# Designing a minibinder for an ABM domain

The target is an ABM domain-containing protein from a Chloroflexota bacterium.

Target sequence: MTQPTAPVLLLTAWHLPRVRSMPRAFWLARRLDRDGRAAPGCVRMHRWISRRSVLLTSWWESRDAALAWRASSTFRELDERLRAIDGVEARVELRGGEDAES

Starting binder: VSESLAEIERRLRRLIAQAKSPKVREILRVLLKVVDSGAEFVRDALADIVSQYERGENPAVNDQ

The predicted pose of the binder on its target:
């Protein structure tokens, strides 16, 4: 028996202080994208490039699936390497996917 | 302060209305959901991403 759940948005962003750090960020974010797609419960994953930011949007079958990915050794290792870039600002939020409120 | 999320939303809806590729339209609708989530911490990145689409660039990494 399966409970219906709305897909959950896990929004991840890394803002870089210098454009020349972007190649490293691209490489690391590509790894996150590939591994996140393979993670249990991933519905979709999209990667966006800004001048000095990488935005990773992902949709998960449930809140638990998104939280498990965020807590995984893979996510934490790659996020740690991204955050090791001097001056990077990183933020992860669990948003969207919940029912629309009026 | 420069551009609000509401202004970014209006620009993005215009892009969606103009999009010729169903794939691009789908990607833009995903982006619209991110804008509608109200995540201020990505406002500047979203504005830049929308500007790239307005210039005819492809800011989404296409491997899906």

All structures and outcomes here come from comparing computer predictions, not from measurements.

## Design 1

Problem: The starting binder is our template. Its Leu31 touches target Trp48, Val34 touches Leu11 and Thr57, Ser37 touches Arg95, and Phe41 lies against Leu11, Ala13, Arg91 and Glu93. (Throughout, edited residues are the binder's and their partners the target's.) What happens with tryptophan in place of Leu31, histidine in place of Val34, glutamate in place of Ser37 and tyrosine in place of Phe41?

Solution: A much weaker binder is expected. No reliable pose emerges, so no single edit can be blamed.

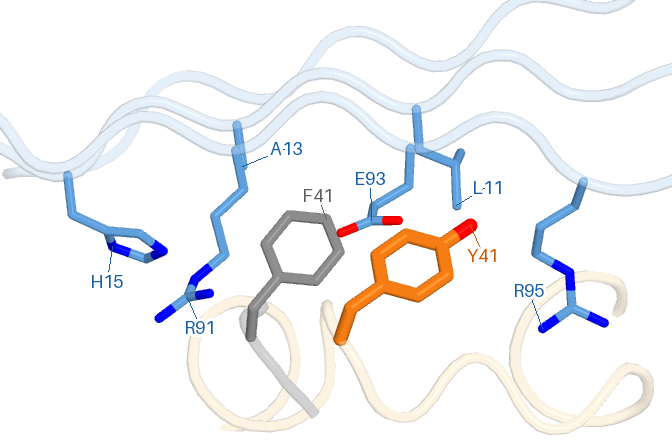
Tyrosine (new, orange) in place of Phe41 (old, gray), near target Leu11, His15 and Arg91 (blue). Dashes in these pictures mark polar contacts in a single prediction; some don't hold up in repeat predictions, and the text doesn't count them.

## Design 2

Problem: Ile27 and Leu31 touch Trp48, Ser37 bonds through its backbone to Arg95, and Gln64 grazes Arg37. What about valine in place of Ile27, phenylalanine in place of Leu31, alanine in place of Ser37 and arginine in place of Gln64?

Solution: Predicted binding is far weaker. The docking is too uncertain to show why.

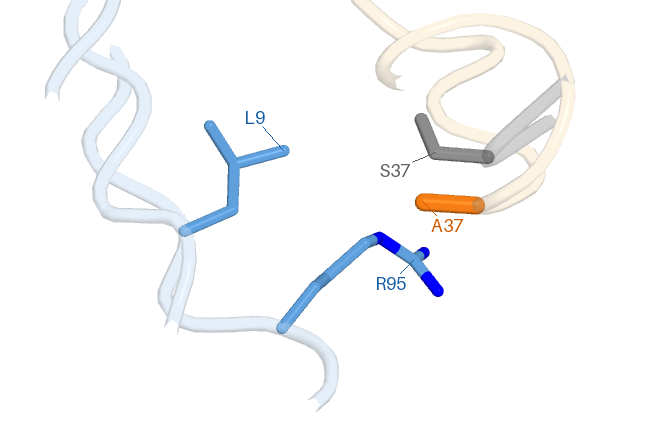
Alanine in place of Ser37, near target Leu9 and Arg95.

## Design 3

Problem: Ala39 rests on Arg95, and Asp48 hydrogen-bonds to Ser50 and the Arg51 backbone. With Trp48's neighbours edited too, how do leucine in place of Ile27, arginine in place of Leu31, and serine in place of both Ala39 and Asp48 fare?

Solution: This is expected to be a much weaker binder, without a dependable pose. Putting a charge on a hydrophobic contact at position 31 may contribute.

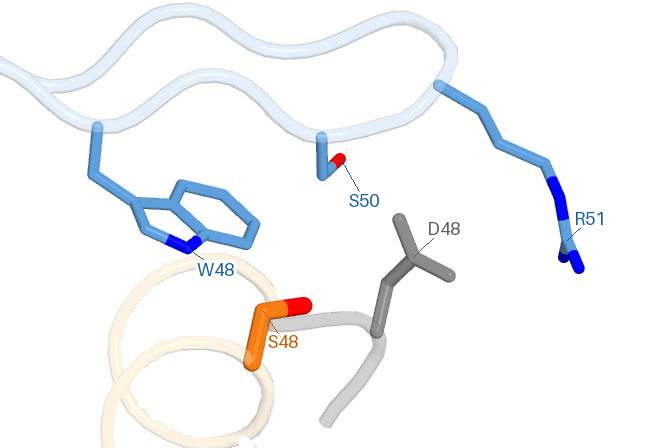
Serine in place of Asp48, near target Ser50 and Arg51.

## Design 4

Problem: Val30 sits against His46, Trp48 and Trp59. What does alanine in place of Val30 do?

Solution: It is expected to make a weaker binder. Alanine hardly reaches those rings, and binder Val42 loses Leu55. In this template, the two missing methyl groups probably leave a gap.

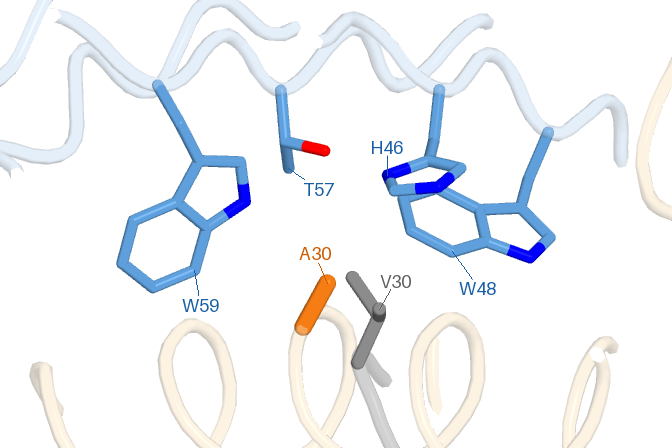
Alanine in place of Val30, near target His46, Trp48 and Trp59.

## Design 5

Problem: Ile27 touches Trp48, Lys33 touches Trp59, Val61 lies along Arg47 and Ile49, and Gln64 grazes Arg37. What follows from methionine in place of Ile27, arginine in place of Lys33, isoleucine in place of Val61 and asparagine in place of Gln64?

Solution: Predicted binding is about unchanged, and the template stays. Met27 adds His46 and Ile61 adds Phe26, but Arg33 approaches the like-charged Arg44. Gains and costs may cancel.

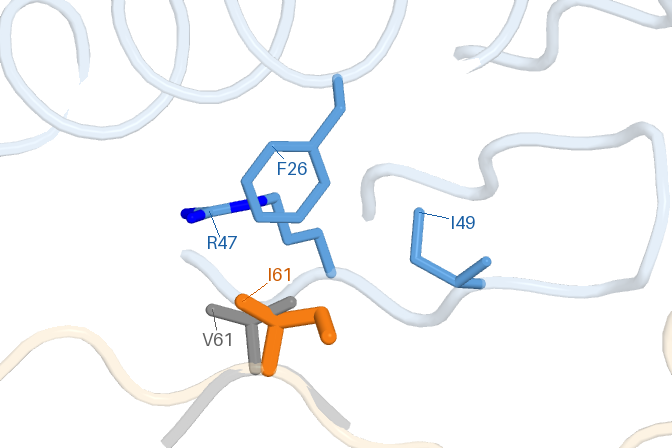
Isoleucine in place of Val61, near target Phe26, Arg47 and Ile49.

## Design 6

Problem: Glu26 forms a salt bridge with Arg44, Phe41 and Val42 cover Leu11, and Leu46 brushes Leu55. What about arginine in place of Glu26, glycine in place of Phe41, threonine in place of Val42 and glutamate in place of Leu46?

Solution: The expected result is a much weaker binder, with no trustworthy pose. Removing the large Phe41 ring is a plausible cause.

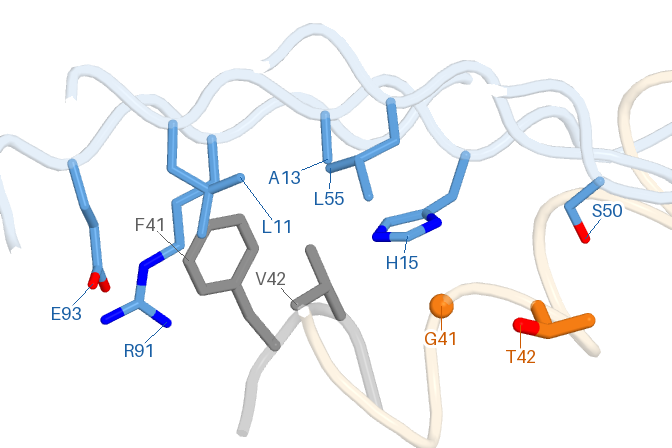
Glycine in place of Phe41 and threonine in place of Val42, laid onto the template's pose near target Leu11 and Leu55.

## Design 7

Problem: Leu31 touches Trp48, Lys33 touches Trp59, Ser37 touches Arg95, and Asp63 pairs with Arg37 and Arg47. How do valine in place of Leu31, tryptophan in place of Lys33, tyrosine in place of Ser37 and lysine in place of Asp63 fare?

Solution: Binding is predicted to be far weaker, and the pose is unresolved. Lysine could be repelled by the arginines that attracted aspartate.

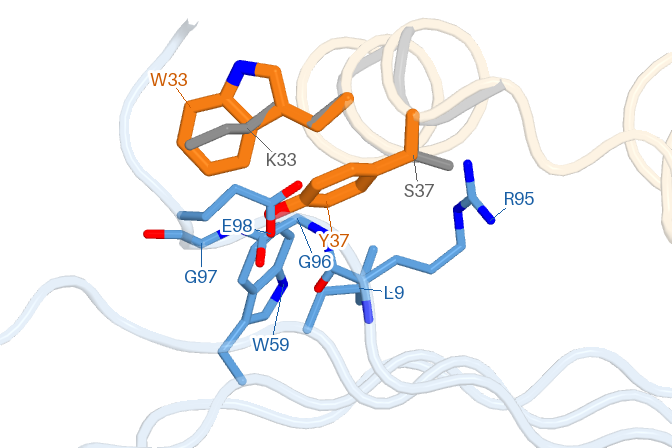
Tryptophan in place of Lys33 and tyrosine in place of Ser37, laid onto the template's pose near target Trp59 and Arg95.

## Design 8

Problem: Val34 touches Leu11 and Thr57, Asp48 bonds to Ser50, and Ala60 skims Arg47 and Trp48. What comes of phenylalanine in place of Val34, asparagine in place of Asp48 and leucine in place of Ala60?

Solution: Together they are expected to give a much weaker binder. With no credible pose, the cause stays open.

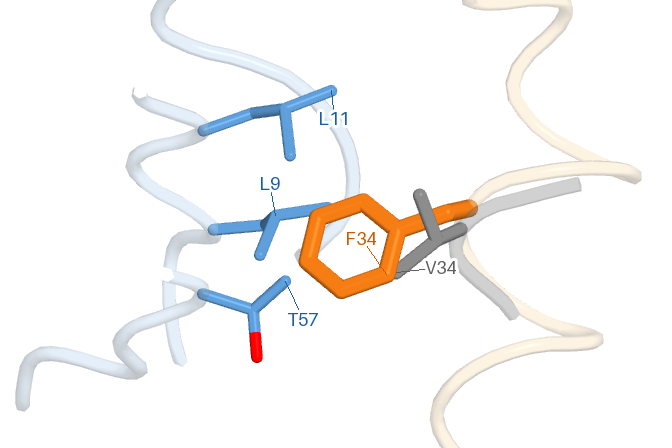
Phenylalanine in place of Val34, laid onto the template's pose near target Leu9, Leu11 and Thr57.

## Design 9

Problem: Leu31, Lys33 and Ser37 touch Trp48, Trp59 and Arg95 respectively, and Pro59 shares a backbone hydrogen bond with Ile49. What about methionine in place of both Leu31 and Pro59, tyrosine in place of Lys33 and alanine in place of Ser37?

Solution: A far weaker binder is predicted. Tyr33 adds Leu9, but binder positions 59 and 61 lose their backbone bonds to Ile49 and Arg47. A loosened tail may be responsible.

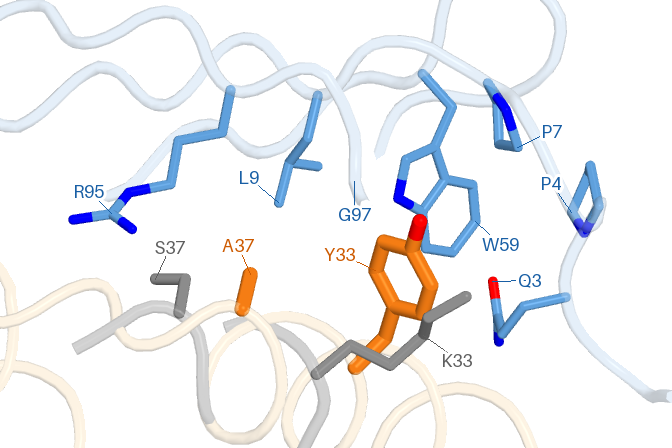
Tyrosine in place of Lys33 and alanine in place of Ser37, near target Leu9, Trp59 and Arg95.

## Design 10

Problem: Gly38, in the loop between the two binding helices, just grazes Arg95. What does glutamate in place of Gly38 do?

Solution: This is expected to be a stronger binder and becomes the template. Glu38 only brushes Arg91 and Glu93, so direct contacts explain little. Binder Val30 shifts from His46 toward Leu9 and Thr57, suggesting that the helix settles differently.

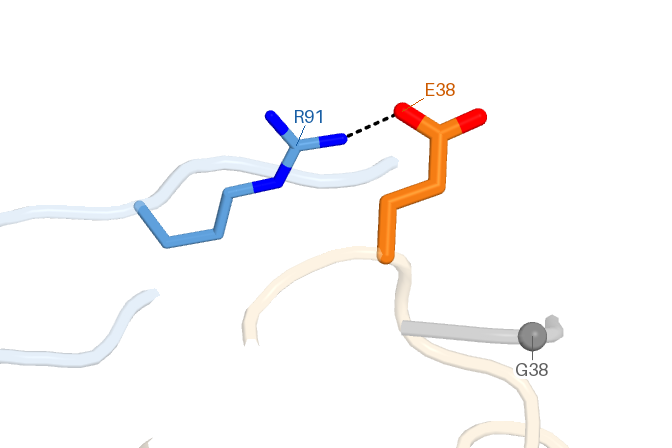
Glutamate in place of Gly38 near target Arg91, with the old binder laid onto the new pose.

## Design 11

Problem: Val34 now touches Leu11, Asp48 engages Ser50 and Arg51, and Ser4 and Val50 have no steady partners. What about proline in place of Ser4, phenylalanine in place of Val34, asparagine in place of Asp48 and alanine in place of Val50?

Solution: A stronger binder is expected, and all four edits enter the template. Phe34 spreads over Leu9, Leu10, Leu11, Glu93 and Arg95, while Asn48 keeps the Ser50 bond but gives up a salt bridge to Arg51. Broader packing is a likely, though not isolated, cause. Both edits appeared in Design 8, so their surroundings seem to matter.

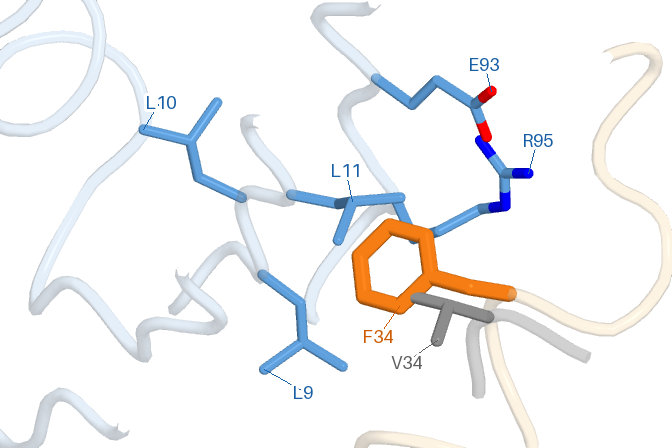
Phenylalanine in place of Val34, near target Leu9, Leu11 and Arg95.

## Design 12

Problem: Glu26 pairs with Arg44, Phe41 lies against Ala13, Trp14, His15, Glu89 and Arg91, and Asp63 pairs with Arg30 and Arg47. How do aspartate in place of Glu26, glutamate in place of Phe41 and alanine in place of Asp63 fare?

Solution: Predicted binding drops sharply. Positions 26 and 63 lose their salt bridges. Glu41 gains one with Arg91, but sits near the negative Glu89 and sheds most of the ring's packing, probably a poor trade.

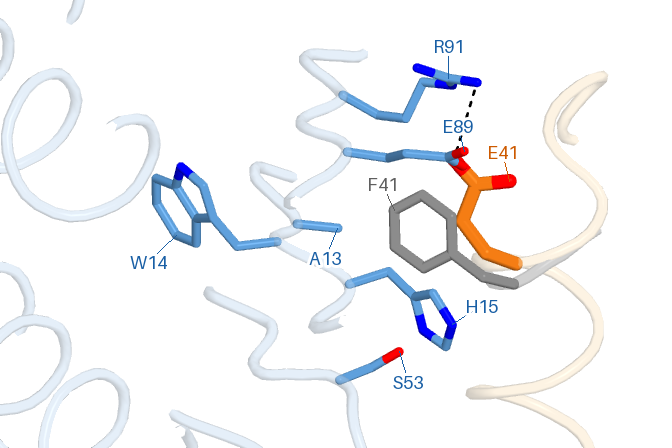
Glutamate in place of Phe41, near target His15, Glu89 and Arg91.

## Design 13

Problem: Leu31 touches Trp48, Lys33 reaches Leu9, Arg95 and Asp99, Phe41 covers the His15 patch, and Pro59 skims Arg47. What about glutamate in place of Leu31, asparagine in place of Lys33, valine in place of Phe41 and alanine in place of Pro59?

Solution: The design is expected to be a much weaker binder and has no convincing pose. Lost hydrophobic coverage at positions 31 and 41 could explain it.

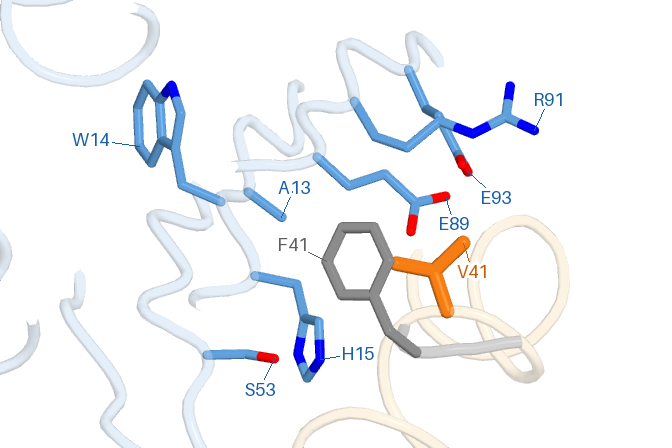
Valine in place of Phe41, laid onto the template's pose near target Ala13, His15 and Arg91.

## Design 14

Problem: Ile27 rests on His46 and Trp48. What happens with glycine in place of Ile27?

Solution: Expected binding is much the same, so the template stands. Glycine scarcely touches either ring, suggesting that this side chain contributes little here.

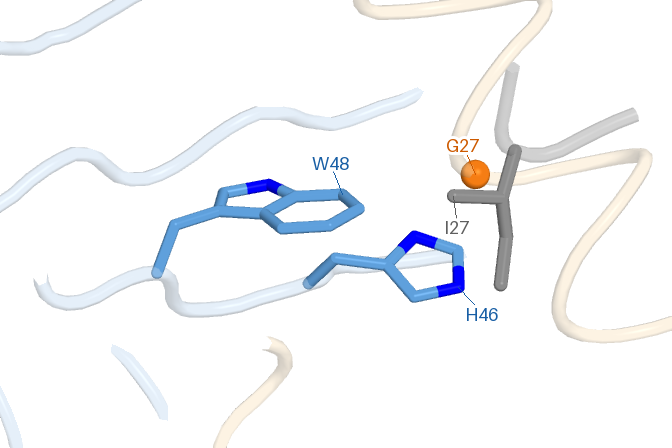
Glycine in place of Ile27, near target His46 and Trp48.

## Design 15

Problem: Besides Ile27 on His46 and Trp48, Val30 touches Leu9 and Thr57, and Ala60 touches Trp48. What about glycine in place of Ile27, alanine in place of Val30 and leucine in place of Ala60?

Solution: This combination is expected to be a stronger binder and becomes the template. Ala30 keeps Leu9, Leu60 covers His46 and Trp48, and binder Pro59 regains its backbone bond to Ile49. Leucine may use space freed by the smaller residues, which would fit its poor showing beside Ile27 and Val30 in Design 8.

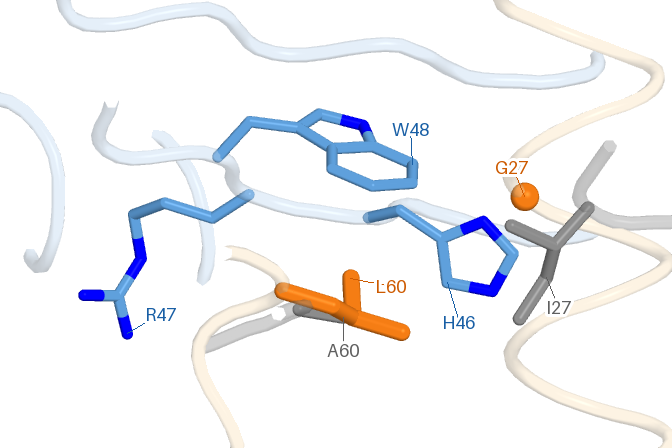
Leucine in place of Ala60 and glycine in place of Ile27, near target His46 and Trp48.

## Design 16

Problem: Glu26 touches Arg44 and His46, Tyr53 touches Trp48, and Pro59 bonds to Ile49. How do aspartate in place of Glu26, phenylalanine in place of Tyr53 and valine in place of Pro59 fare?

Solution: A weaker binder is expected. Those contacts persist, and Asp26 even forms a salt bridge with Arg44, so they do not explain the decline.

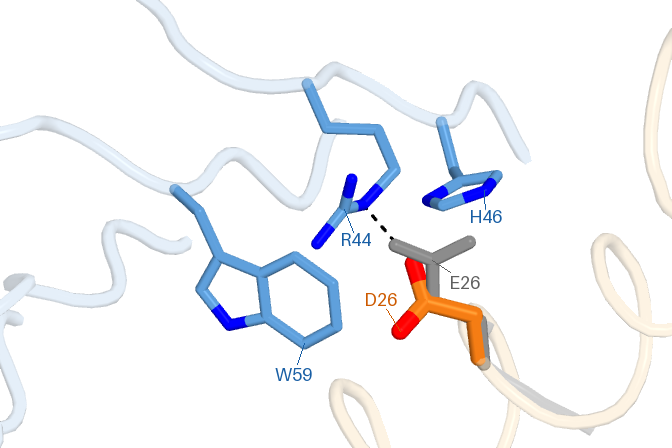
Aspartate in place of Glu26, near target Arg44 and His46.

## Design 17

Problem: Pro59 pairs its backbone with that of Ile49. What does tryptophan in place of Pro59 do?

Solution: Predicted binding weakens. Tryptophan leans on Ile49, but the backbone bond disappears, as does binder Gln52's bond to Ser50. Proline's rigidity may help position the tail.

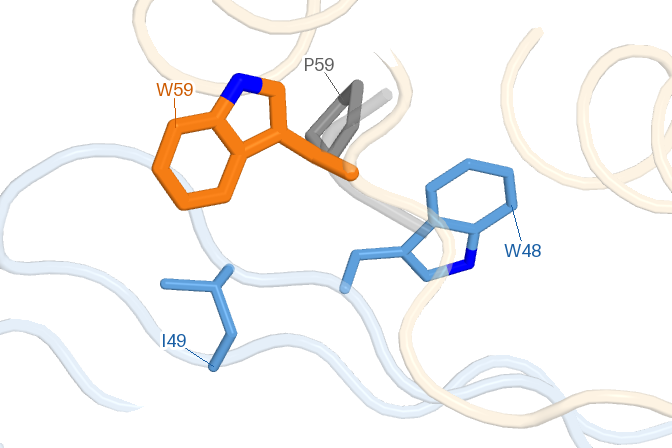
Tryptophan in place of Pro59, near target Trp48 and Ile49.

## Design 18

Problem: Leu31 touches Trp48, Glu38 brushes Arg91, Phe41 covers Ala13 through His15, and Gln52 bonds to Ser50. What about phenylalanine in place of Leu31, lysine in place of Glu38, tyrosine in place of Phe41 and leucine in place of Gln52?

Solution: This is expected to be a weaker binder. Phe31 adds Thr57, and Tyr41 bonds to the Ala90 and Arg91 backbone but leaves Ala13 and Trp14. Leu52 cannot hydrogen-bond through its side chain, and Lys38 brings positive charge near Arg91. Any of these losses or mismatches could contribute.

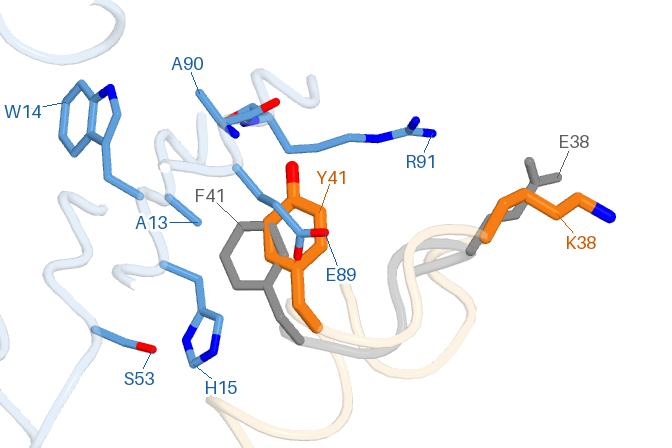
Tyrosine in place of Phe41 and lysine in place of Glu38, near target Ala13, Ala90 and Arg91.

## Design 19

Problem: Lys23 touches His46, Glu26 touches Arg44 and His46, and Val42 touches Leu11 and Arg91. What comes of alanine in place of Lys23, lysine in place of Glu26 and threonine in place of Val42?

Solution: No real change in binding is expected, and the template stays. Ala23 and Thr42 make only faint contact, Lys26 reaches Trp59 while nearing the like-charged Arg44, and binder Asp63 loses its salt bridges. These interactions may be dispensable here.

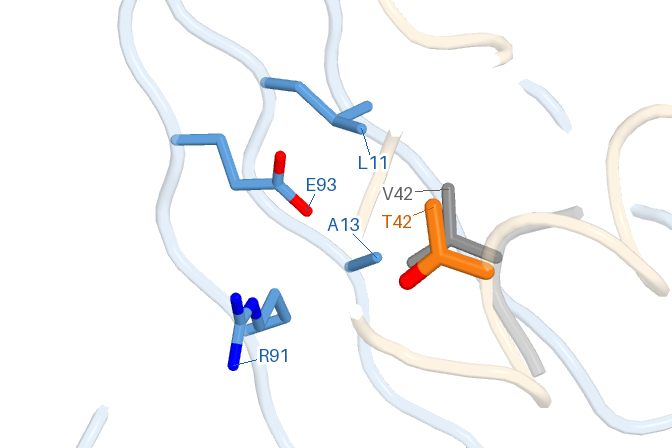
Threonine in place of Val42, near target Leu11 and Arg91.

## What this target wants

Design 15 is the best overall and is expected to be a far stronger binder than the start, with a confidently modelled interface. It carries Pro4, Gly27, Ala30, Phe34, Glu38, Asn48, Ala50 and Leu60.

Final binder: VSEPLAEIERRLRRLIAQAKSPKVREGLRALLKFVDSEAEFVRDALANIASQYERGENPLVNDQ

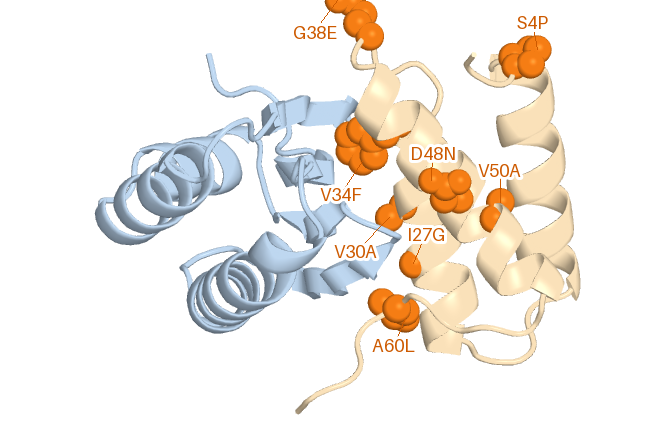
The final complex, with the target pale blue, the binder pale orange and side chains that differ from the start as orange spheres.

The predictions favor hydrophobic coverage of the target's strands. Binder Phe34 covers target Leu9 and Leu11, Phe41 covers Ala13 through His15, and Leu31, Ile49, Tyr53 and Leu60 surround Trp48. Small residues at binder positions 27 and 30 suit Leu60, although Ala30 alone fared worse in the starting design.

They also favor glutamate at binder position 38, polar side chains at 48 and 52 facing target Arg51 and Ser50, and a tail whose Pro59 and Val61 pair with the backbone of target Ile49 and Arg47. Binder Asp63 complements target Arg30 and Arg47, though those salt bridges appear optional.

The clearest edit to avoid is tryptophan in place of Pro59. Replacing Leu31 or Phe41, especially with small or charged residues, also looks unfavorable, though those edits were only tried alongside others.